User: The target is a DUF3783 domain-containing protein from Acetoanaerobium.

Target sequence: MEKIILYGLNDERTKQIHELLNNHGFENIKFISNEMSNCITGFLHDLDGYTPDRKDGVKAPEIEFMMISGFDGERINQLVSAFKTNQIERPVTSALTPSNKDWIFADLVNEVYEEHLYMTSQMNNQK

Starting minibinder sequence: MSEEELEKFYDKMLEALNSENPDEEFEELSKEFPEEMKLQKEFYEIRKAKGIPTPRMIHFLFLN

Here is the predicted structure of the unmutated complex.
Amino acid sequence: MEKIILYGLNDERTKQIHELLNNHGFENIKFISNEMSNCITGFLHDLDGYTPDRKDGVKAPEIEFMMISGFDGERINQLVSAFKTNQIERPVTSALTPSNKDWIFADLVNEVYEEHLYMTSQMNNQK
Amino acid sequence: MSEEELEKFYDKMLEALNSENPDEEFEELSKEFPEEMKLQKEFYEIRKAKGIPTPRMIHFLFLN
Repeated sequence: MEKIILYGLNDERTKQIHELLNNHGFENIKFISNEMSNCITGFLHDLDGYTPDRKDGVKAPEIEFMMISGFDGERINQLVSAFKTNQIERPVTSALTPSNKDWIFADLVNEVYEEHLYMTSQMNNQK
Repeated sequence: MSEEELEKFYDKMLEALNSENPDEEFEELSKEFPEEMKLQKEFYEIRKAKGIPTPRMIHFLFLN
């Protein structure tokens, strides 16, 4: 079952991205509130065996974030292409894995954001 | 990359991430797709050298 988790969007971006995804055949979409960002990632993806427990003291960065599960390579390409061909900026994106499903979601967002910052800095500093 | 090559790349990344030994599978993936994996490999090695736990899945979605 394909799932798309979205975090950090304002109202305008929520409407824009929700409509984009629905128009391109992506329908199982869940929006995560700030209050839920300290839950375990597997719980947010509705995996069996996870509790709704939240961890104090960790906050995700205030960025847009998208997390996917149940996709194969063709569907990933279709998702990425939907944003690209419509000239809509895609949130920082990650996929659910056996290793990251047990992370606190906010911690995972921080790690993906760190990778994004590294890659962006290297592209801007290339000679 | 052609659309077919990109979909193959994503499939191989997913397979590596779902494997019993993702580190070994990512080393093989880096040999097959060296340009696509270069920055992610650099980032991962920096974080690993600092002892920071870093999941393998984060980087591949920057290749759009």

All structures and binding effects here are computed predictions, with no experimental measurements behind them.

In the binder's first helix, Glu7 touches target Gly73, Glu74 and Asn77, and Tyr10 touches Gly73, Ile76 and Asn77. In its third, Phe43 meets target Glu114, Glu115 and Tyr118. Does E7S+Y10I+F43W leave predicted binding intact?

Reply: Yes, and it improves it, making this design the template. Ile10 and Trp43 keep the same partners, Ser7 still hydrogen-bonds to Asn77, and binder Thr54 and Met57 gain contacts with target Glu111 and Glu115, respectively. Removing a negative charge beside Glu74 may help, as may tryptophan's broader ring, but neither is isolated.

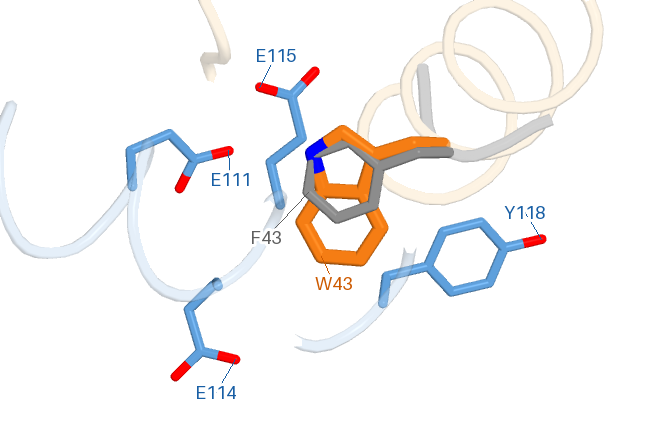
F43W beside target Glu111, Glu114, Glu115 and Tyr118, with the old side chain gray, the new one orange and target residues blue. The close-ups each come from a single predicted structure, whose polar contacts are dashed; the description keeps to bonds found in a majority of the models.

User: Binder Arg47 forms a salt bridge with target Glu111, and Phe60, in the fourth helix, nestles against target Ile68, Ile76 and strand residues Thr93 to Ala95. True or false: R47H+F60L would cost predicted binding.

Reply: True, the model loses binding. His47 hydrogen-bonds to Glu111, but Leu60 finds no lasting partner. Giving up both a charge pair and a large hydrophobic ring probably explains it.

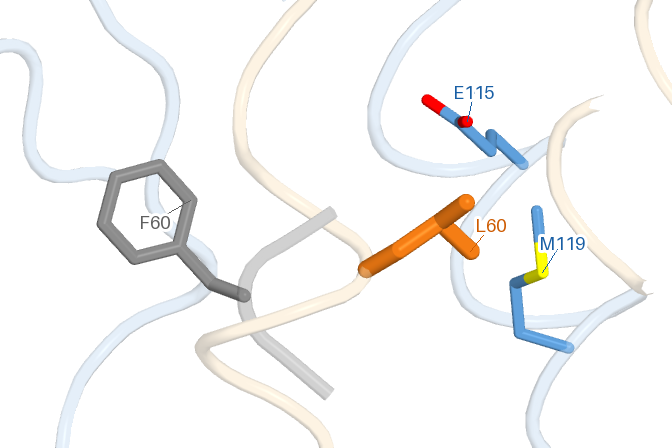
F60L near target Glu115 and Met119, with the old binder overlaid on the new pose.

User: In the binder's third helix, Lys38 grazes target Gln126 and Ile46 rests on Tyr118. Is K38R+I46V predicted to be the better binder?

Reply: No, predicted worse. Neither new residue holds on to the target, and binder Thr54 and Met57 lose their contacts with Glu111 and Glu115. Valine may be too short to reach Tyr118.

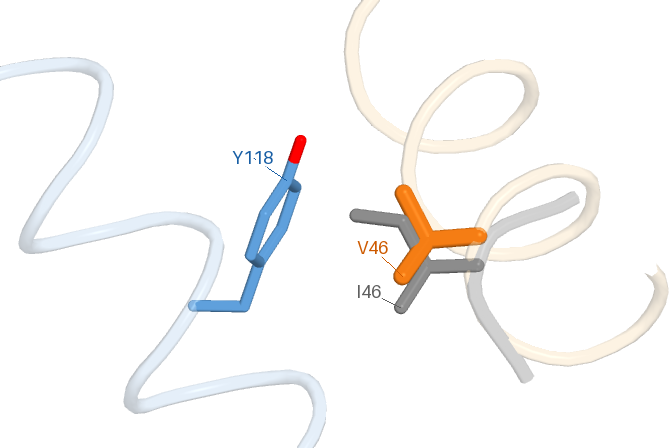
I46V beside target Tyr118.

User: Is R47F+F60M likely to hurt, given binder Arg47's salt bridge and Phe60's hydrophobic contacts?

Reply: Yes, it likely hurts a great deal. Neither replacement keeps a stable contact, and binder Gln40 leaves target Met119. Phenylalanine cannot pair with Glu111's charge, and flexible methionine may substitute poorly for a flat ring.

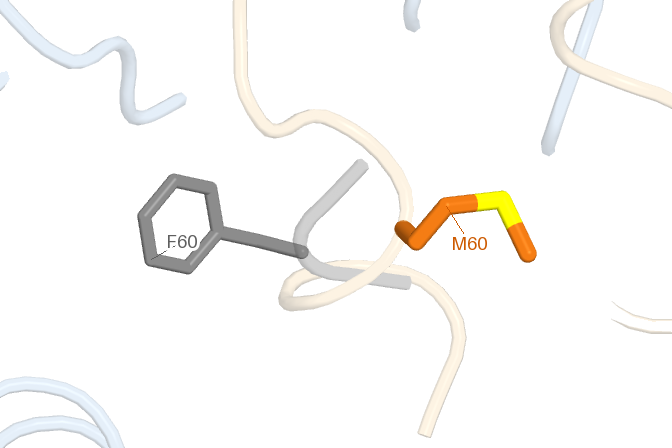
F60M, with the old binder overlaid on the new pose and no target residue close enough to draw.

User: Binder Asn18, in the first helix, touches target Pro98, while Leu61, in the fourth, lies against Met119, Thr120 and Met123. Does N18M+L61N leave predicted binding intact?

Reply: No, the prediction worsens. Met18 adds target Thr97, but Asn61 only skims Met123. A short polar side chain seems a poor match for that methionine-rich surface.

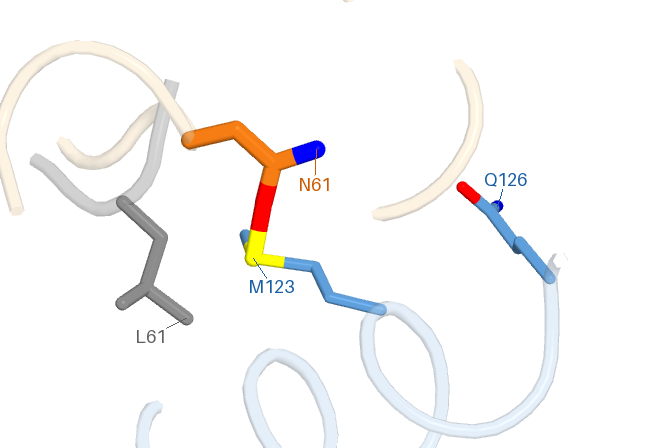
L61N near target Met123 and Gln126, with the old binder overlaid on the new pose.

User: In the binder's first helix, Leu6 brushes target Asn77 and Asp11 hydrogen-bonds to Gly73's backbone. True or false: L6R+D11N would cost predicted binding.

Reply: False; modelled binding is about the same, and the template stays. Arg6 hydrogen-bonds to Asn77, and Asn11 preserves the Gly73 bond, which apparently needs no negative charge.

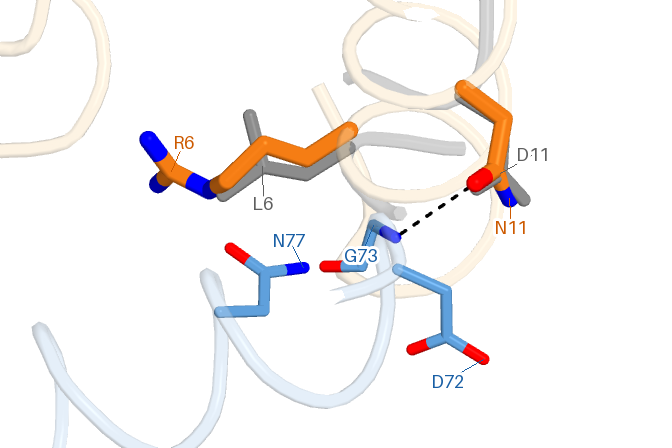
L6R and D11N beside target Asp72, Gly73 and Asn77.

User: Binder Asp11 bonds to target Gly73, Leu39 in the third helix touches Met119 and Gln122, and Phe62 in the fourth touches Met119 and Met123. Is D11S+L39S+F62P predicted to bind better?

Reply: No, predicted worse. Ser11 loses the hydrogen bond, Ser39 retains only Met119, and Pro62 just grazes target Arg90. The serines may lack reach and proline may distort the helix, outweighing binder Arg47's new salt bridge to target Glu114.

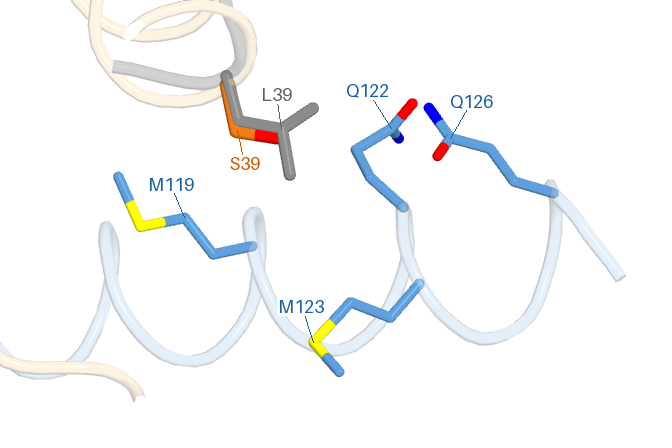
L39S beside target Met119, Gln122, Met123 and Gln126.

User: Binder Lys38 grazes target Gln126, Glu42 hydrogen-bonds to Tyr118, and Met57, in the loop before the fourth helix, touches Val112 and Glu115. Is K38P+E42Q+M57F likely to hurt?

Reply: Yes, it likely does. Gln42 keeps the bond, but Pro38 has no lasting contact and Phe57 merely skims target Ser94, Ala95 and Asn100. The rigid ring may not fit methionine's place, and proline could also strain the third helix.

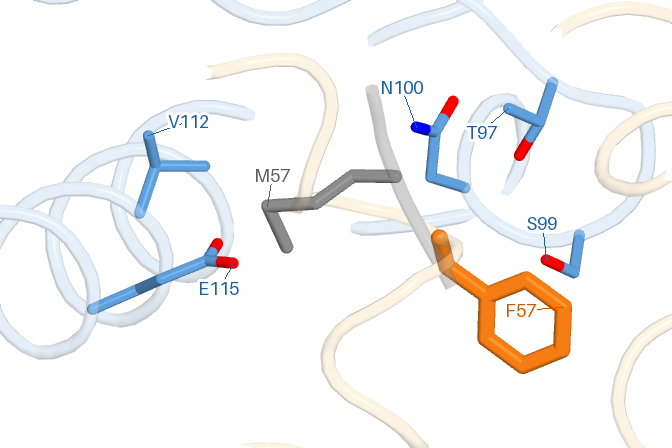
M57F among target Thr97, Ser99, Asn100, Val112 and Glu115.

User: Binder Asn18 touches target Pro98, and Phe60 spans Ile68, Ile76 and Thr93 to Ala95. Does N18Q+F60L leave predicted binding intact?

Reply: No, it is predicted to impair binding. Gln18 keeps Pro98. Leu60 retains Ile76, Thr93 and a backbone bond to target Arg90, but loses Ile68, Ser94 and Ala95, suggesting that leucine underfills the site.

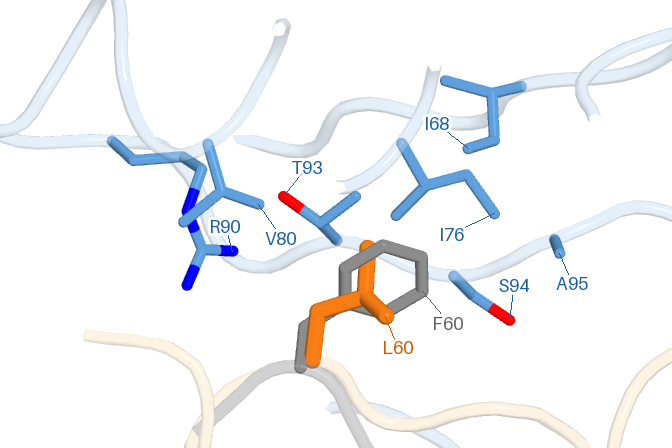
F60L among target Ile68, Ile76, Val80, Arg90 and Thr93 to Ala95.

User: Binder Trp43 covers target Glu114, Glu115 and Tyr118, Leu61 meets Met119, Thr120 and Met123, and Leu63 touches Val80. True or false: W43N+L61Q+L63I would cost predicted binding.

Reply: True, the model loses binding. Asn43 hydrogen-bonds to Glu115 but gives up Glu114. Gln61 moves to target His116 and bonds to the backbone of Arg90 and Pro91, while Ile63 disengages. The new hydrogen bonds apparently fail to repay the lost hydrophobic contact.

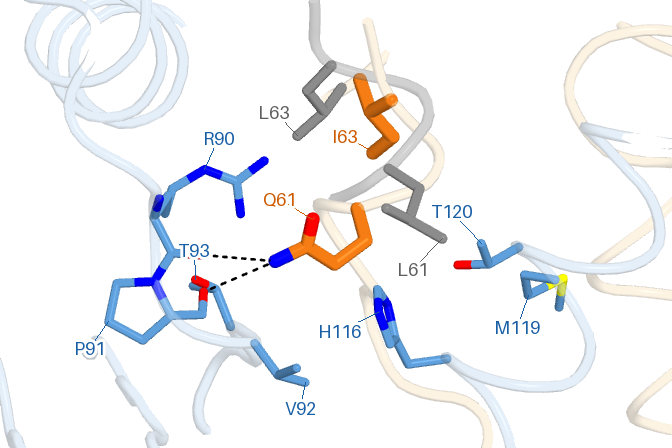
L61Q and L63I near target Arg90 to Thr93, His116, Met119 and Thr120.

User: In the binder's fourth helix, His59 touches target Glu115 and Met119, and Phe62 touches Met119 and Met123. Is H59A+F62Q predicted to be the better binder?

Reply: Yes, predicted better, and it becomes the template. Ala59 keeps Met119. Gln62 lies against Glu115, His116 and Met119, hydrogen-bonding to His116 and the backbone of target Thr93. Binder Leu61 now meets Thr93 and Ser94 and bonds to Arg90's backbone. Glutamine's amide seems to suit these polar groups, and alanine may make room, though their effects are not separated.

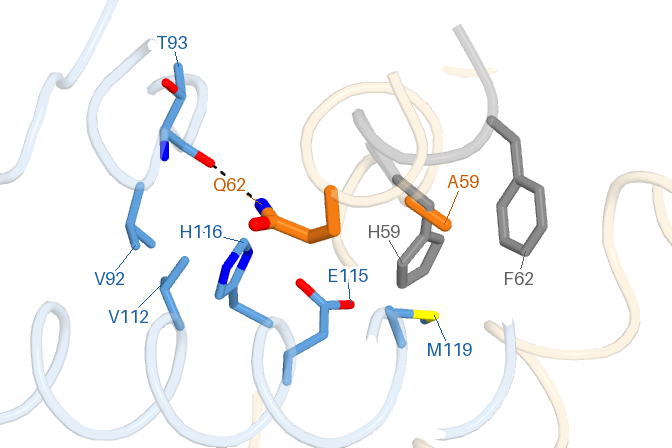
H59A and F62Q near target Thr93, Glu115, His116 and Met119, with the old binder overlaid on the new pose.

User: In the binder's loop, Pro55 rests on target Trp103, and Met57 now touches Glu111, Val112 and Glu115. Is P55R+M57I likely to hurt?

Reply: Yes, it likely hurts badly. Arg55 only brushes target Ser99, Ile57 disengages, and binder Thr54, Ala59 and Phe60 also lose contacts. The loop may depend on proline's rigidity and methionine's unbranched reach.

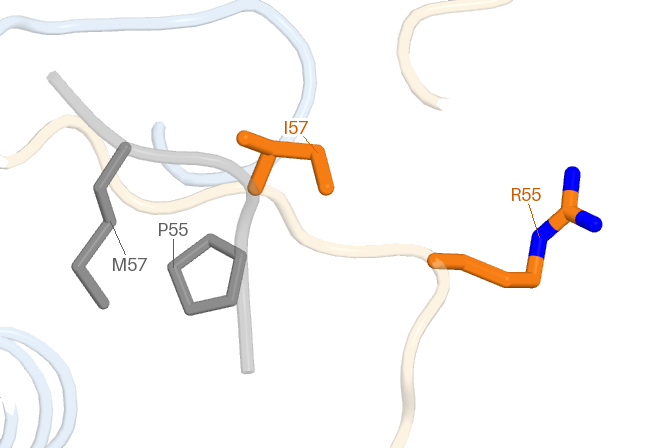
P55R and M57I, with the old binder overlaid on the new pose and no target residue close enough to draw.

User: Thr54, in the same loop, hydrogen-bonds to target Glu111, and binder Gln62 bonds to Thr93 and His116. Does T54V+Q62G leave predicted binding intact?

Reply: No, predicted binding falls sharply. Both replacements make only glancing contacts, and the binder shifts, its first helix moving toward target Met119 and Met123. Neither valine nor glycine offers side-chain hydrogen bonds, which probably loosens the anchoring.

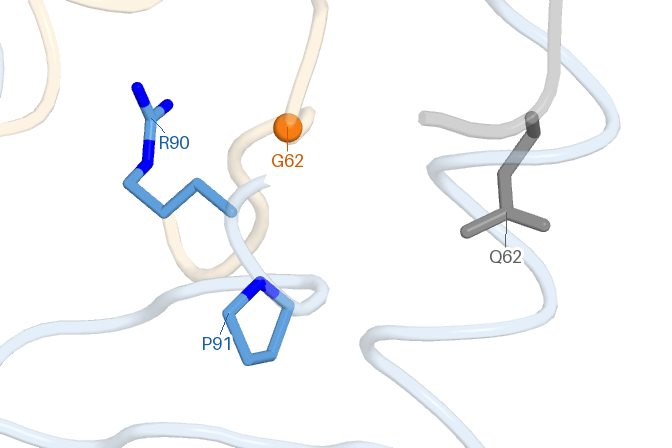
Q62G near target Arg90 and Pro91, with the old binder overlaid on the new pose.

User: Binder Asp11 bonds to target Gly73, and Met57 touches Glu111, Val112 and Glu115. True or false: D11N+M57I would cost predicted binding.

Reply: True, and the modelled loss is large. Asn11 keeps its bond. Ile57 touches target Leu108 and Val112 but neither glutamate, and binder Thr54 loses its bond to Glu111. Since D11N was tolerated alongside L6R on the earlier template, branched isoleucine is the likelier cause.

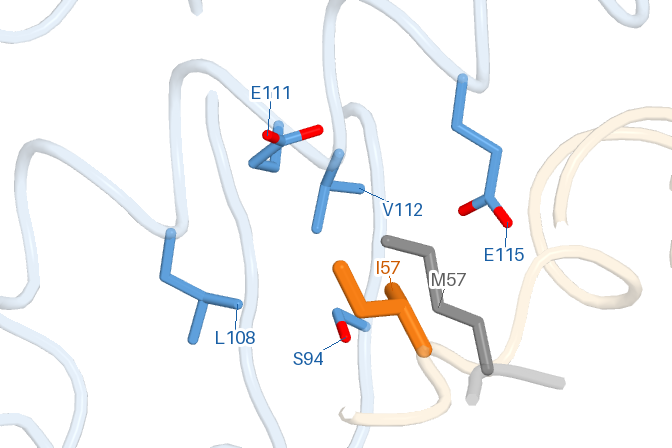
M57I among target Ser94, Leu108, Glu111, Val112 and Glu115.

User: Binder Leu39 touches target Met119 and Gln122, and the terminal Asn64 makes a backbone hydrogen bond with target Lys84. Is L39I+N64Q predicted to bind better?

Reply: No, predicted far worse. Ile39 adds target Tyr118, and Gln64 keeps the bond and adds Val80, so their own contacts do not explain it. Elsewhere, binder Phe60 leaves Ile76 and Val80, and Met57 leaves Glu111, which may matter more.

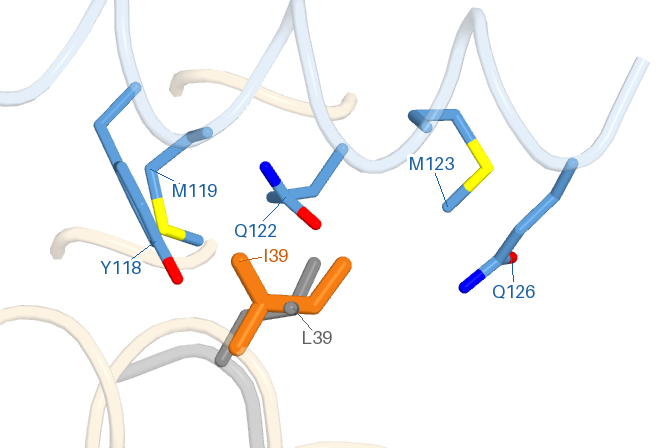
L39I beside target Tyr118, Met119, Gln122, Met123 and Gln126.

User: The binder's loop residue Ile58 lightly touches target Ile76 and Ala95. With Leu39 on Met119 and Gln122, and Asn64 bonded to Lys84, is L39I+I58D+N64Q likely to hurt?

Reply: Yes, it likely hurts severely, and the binder docks differently. Ile39 again adds Tyr118, but Asp58 only skims target Ser99 and Gln64 detaches. A charge may be unwelcome near that hydrophobic patch, although the other two mutations already fare badly without it.

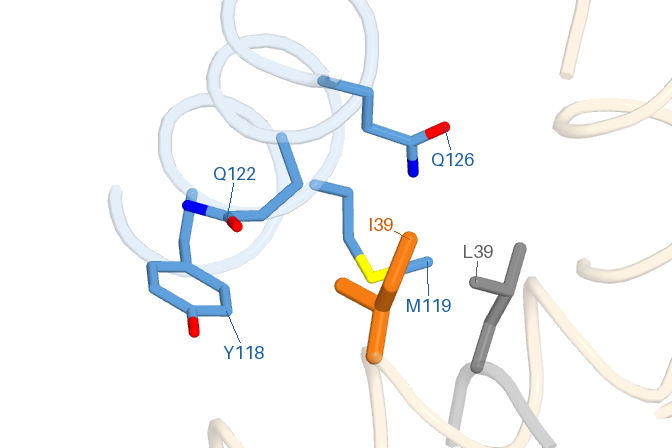
L39I beside target Tyr118, Met119, Gln122 and Gln126.

User: Binder Pro55 sits on target Trp103, and Asn64 bonds to Lys84. Does P55F+N64Q leave predicted binding intact?

Reply: No, the prediction is much worse. Phe55 finds no stable partner, Gln64 just grazes Lys84, and binder Gln62 loses its bond to target Thr93. Proline may shape the loop in a way phenylalanine cannot, though N64Q could share the blame.

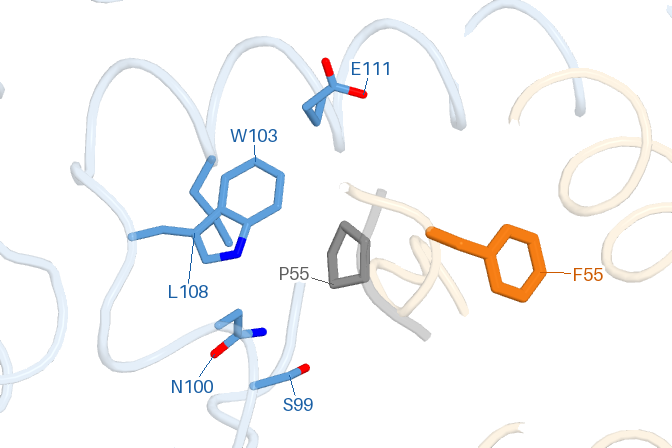
P55F near target Ser99, Asn100, Trp103, Leu108 and Glu111.

User: Binder Leu39 touches target Met119 and Gln122, loop residue Ile52 brushes Glu111, and Leu63 now lies on Met119 and Met123. True or false: L39I+I52K+L63M would cost predicted binding.

Reply: True, the predicted loss is large, and the binder repositions. Ile39 adds Tyr118 and Met123, but Lys52 finds no lasting partner and Met63 only skims target Ile76. Binder Thr54, Pro55 and Met57 all lose contacts, suggesting an unsettled loop with no single mutation clearly responsible.

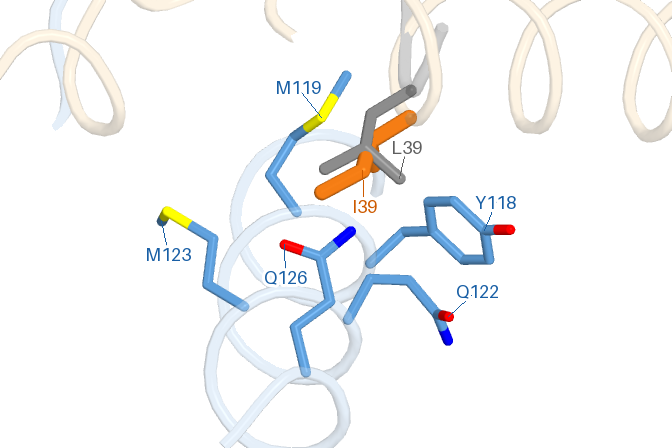
L39I beside target Tyr118, Met119, Gln122, Met123 and Gln126.

User: Binder Asn18 touches target Pro98, and Met57 touches Glu111, Val112 and Glu115. Is N18P+M57F predicted to be the better binder?

Reply: No, predicted far worse. The binder slides, Pro18 lands on target Phe71, Asp72 and Ile76, and Phe57 loses its hold. Proline may disturb the first helix, and phenylalanine again seems a poor fit in the loop.

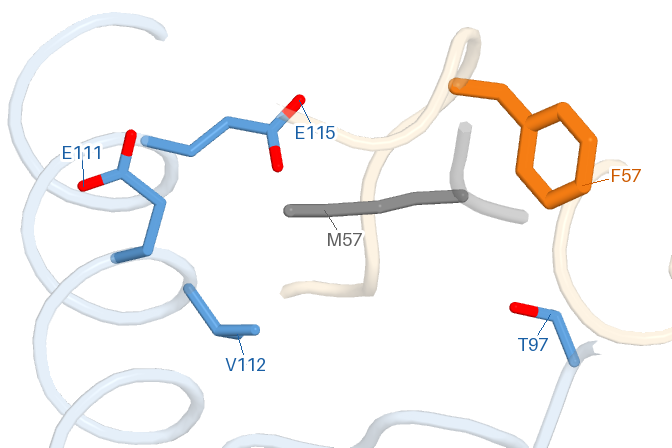
M57F near target Thr97, Glu111, Val112 and Glu115.

User: Which design is best overall?

Reply: The template carrying E7S+Y10I+F43W+H59A+F62Q, which is predicted to bind far better than the start, with a confidently modelled interface.

Final sequence: MSEEELSKFIDKMLEALNSENPDEEFEELSKEFPEEMKLQKEWYEIRKAKGIPTPRMIAFLQLN

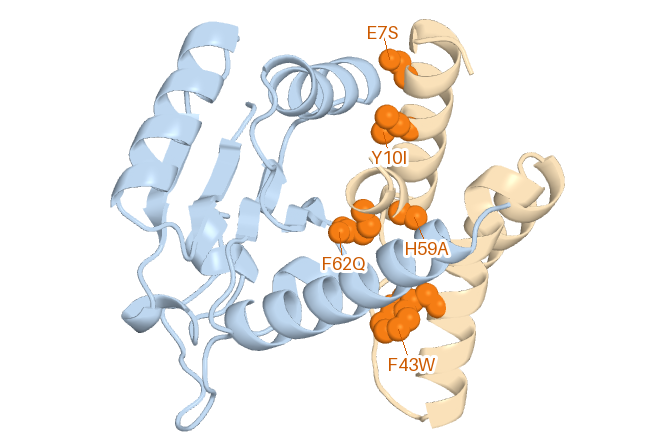
The final complex, with the target pale blue, the binder pale orange and side chains that differ from the start as orange spheres.

User: What does this target want from a binder?

Reply: The predictions favor hydrophobic contact supported by well-placed polar groups, though every mutation comes in combination, so individual roles are inferred.

Along the target helix running through Glu111 to Met123, they favor binder Leu39, Ile46 and Leu63, an aromatic ring at 43, and Arg47 paired with Glu111. Small Ala59 accompanies Gln62, whose amide links target His116 and Thr93. Binder Phe60 covers target Ile76 and Val80, Leu61 meets the strand, and Asn64 bonds to Lys84.

The binder's loop appears especially sensitive. It favors Thr54's hydroxyl at target Glu111, Pro55 on Trp103, and unbranched Met57 against Val112. In the first helix, uncharged Ser7 beside target Glu74 and Ile10 on Ile76 do well, and either aspartate or asparagine at 11 bonds to Gly73.

The predictions argue against new prolines in helices, branched or aromatic residues at 57, and replacing Arg47, Pro55 or Phe60. Even the conservative L39I and N64Q appear only in much poorer designs, so extra contacts at a mutated residue seem worth little when the loop and fourth helix lose theirs.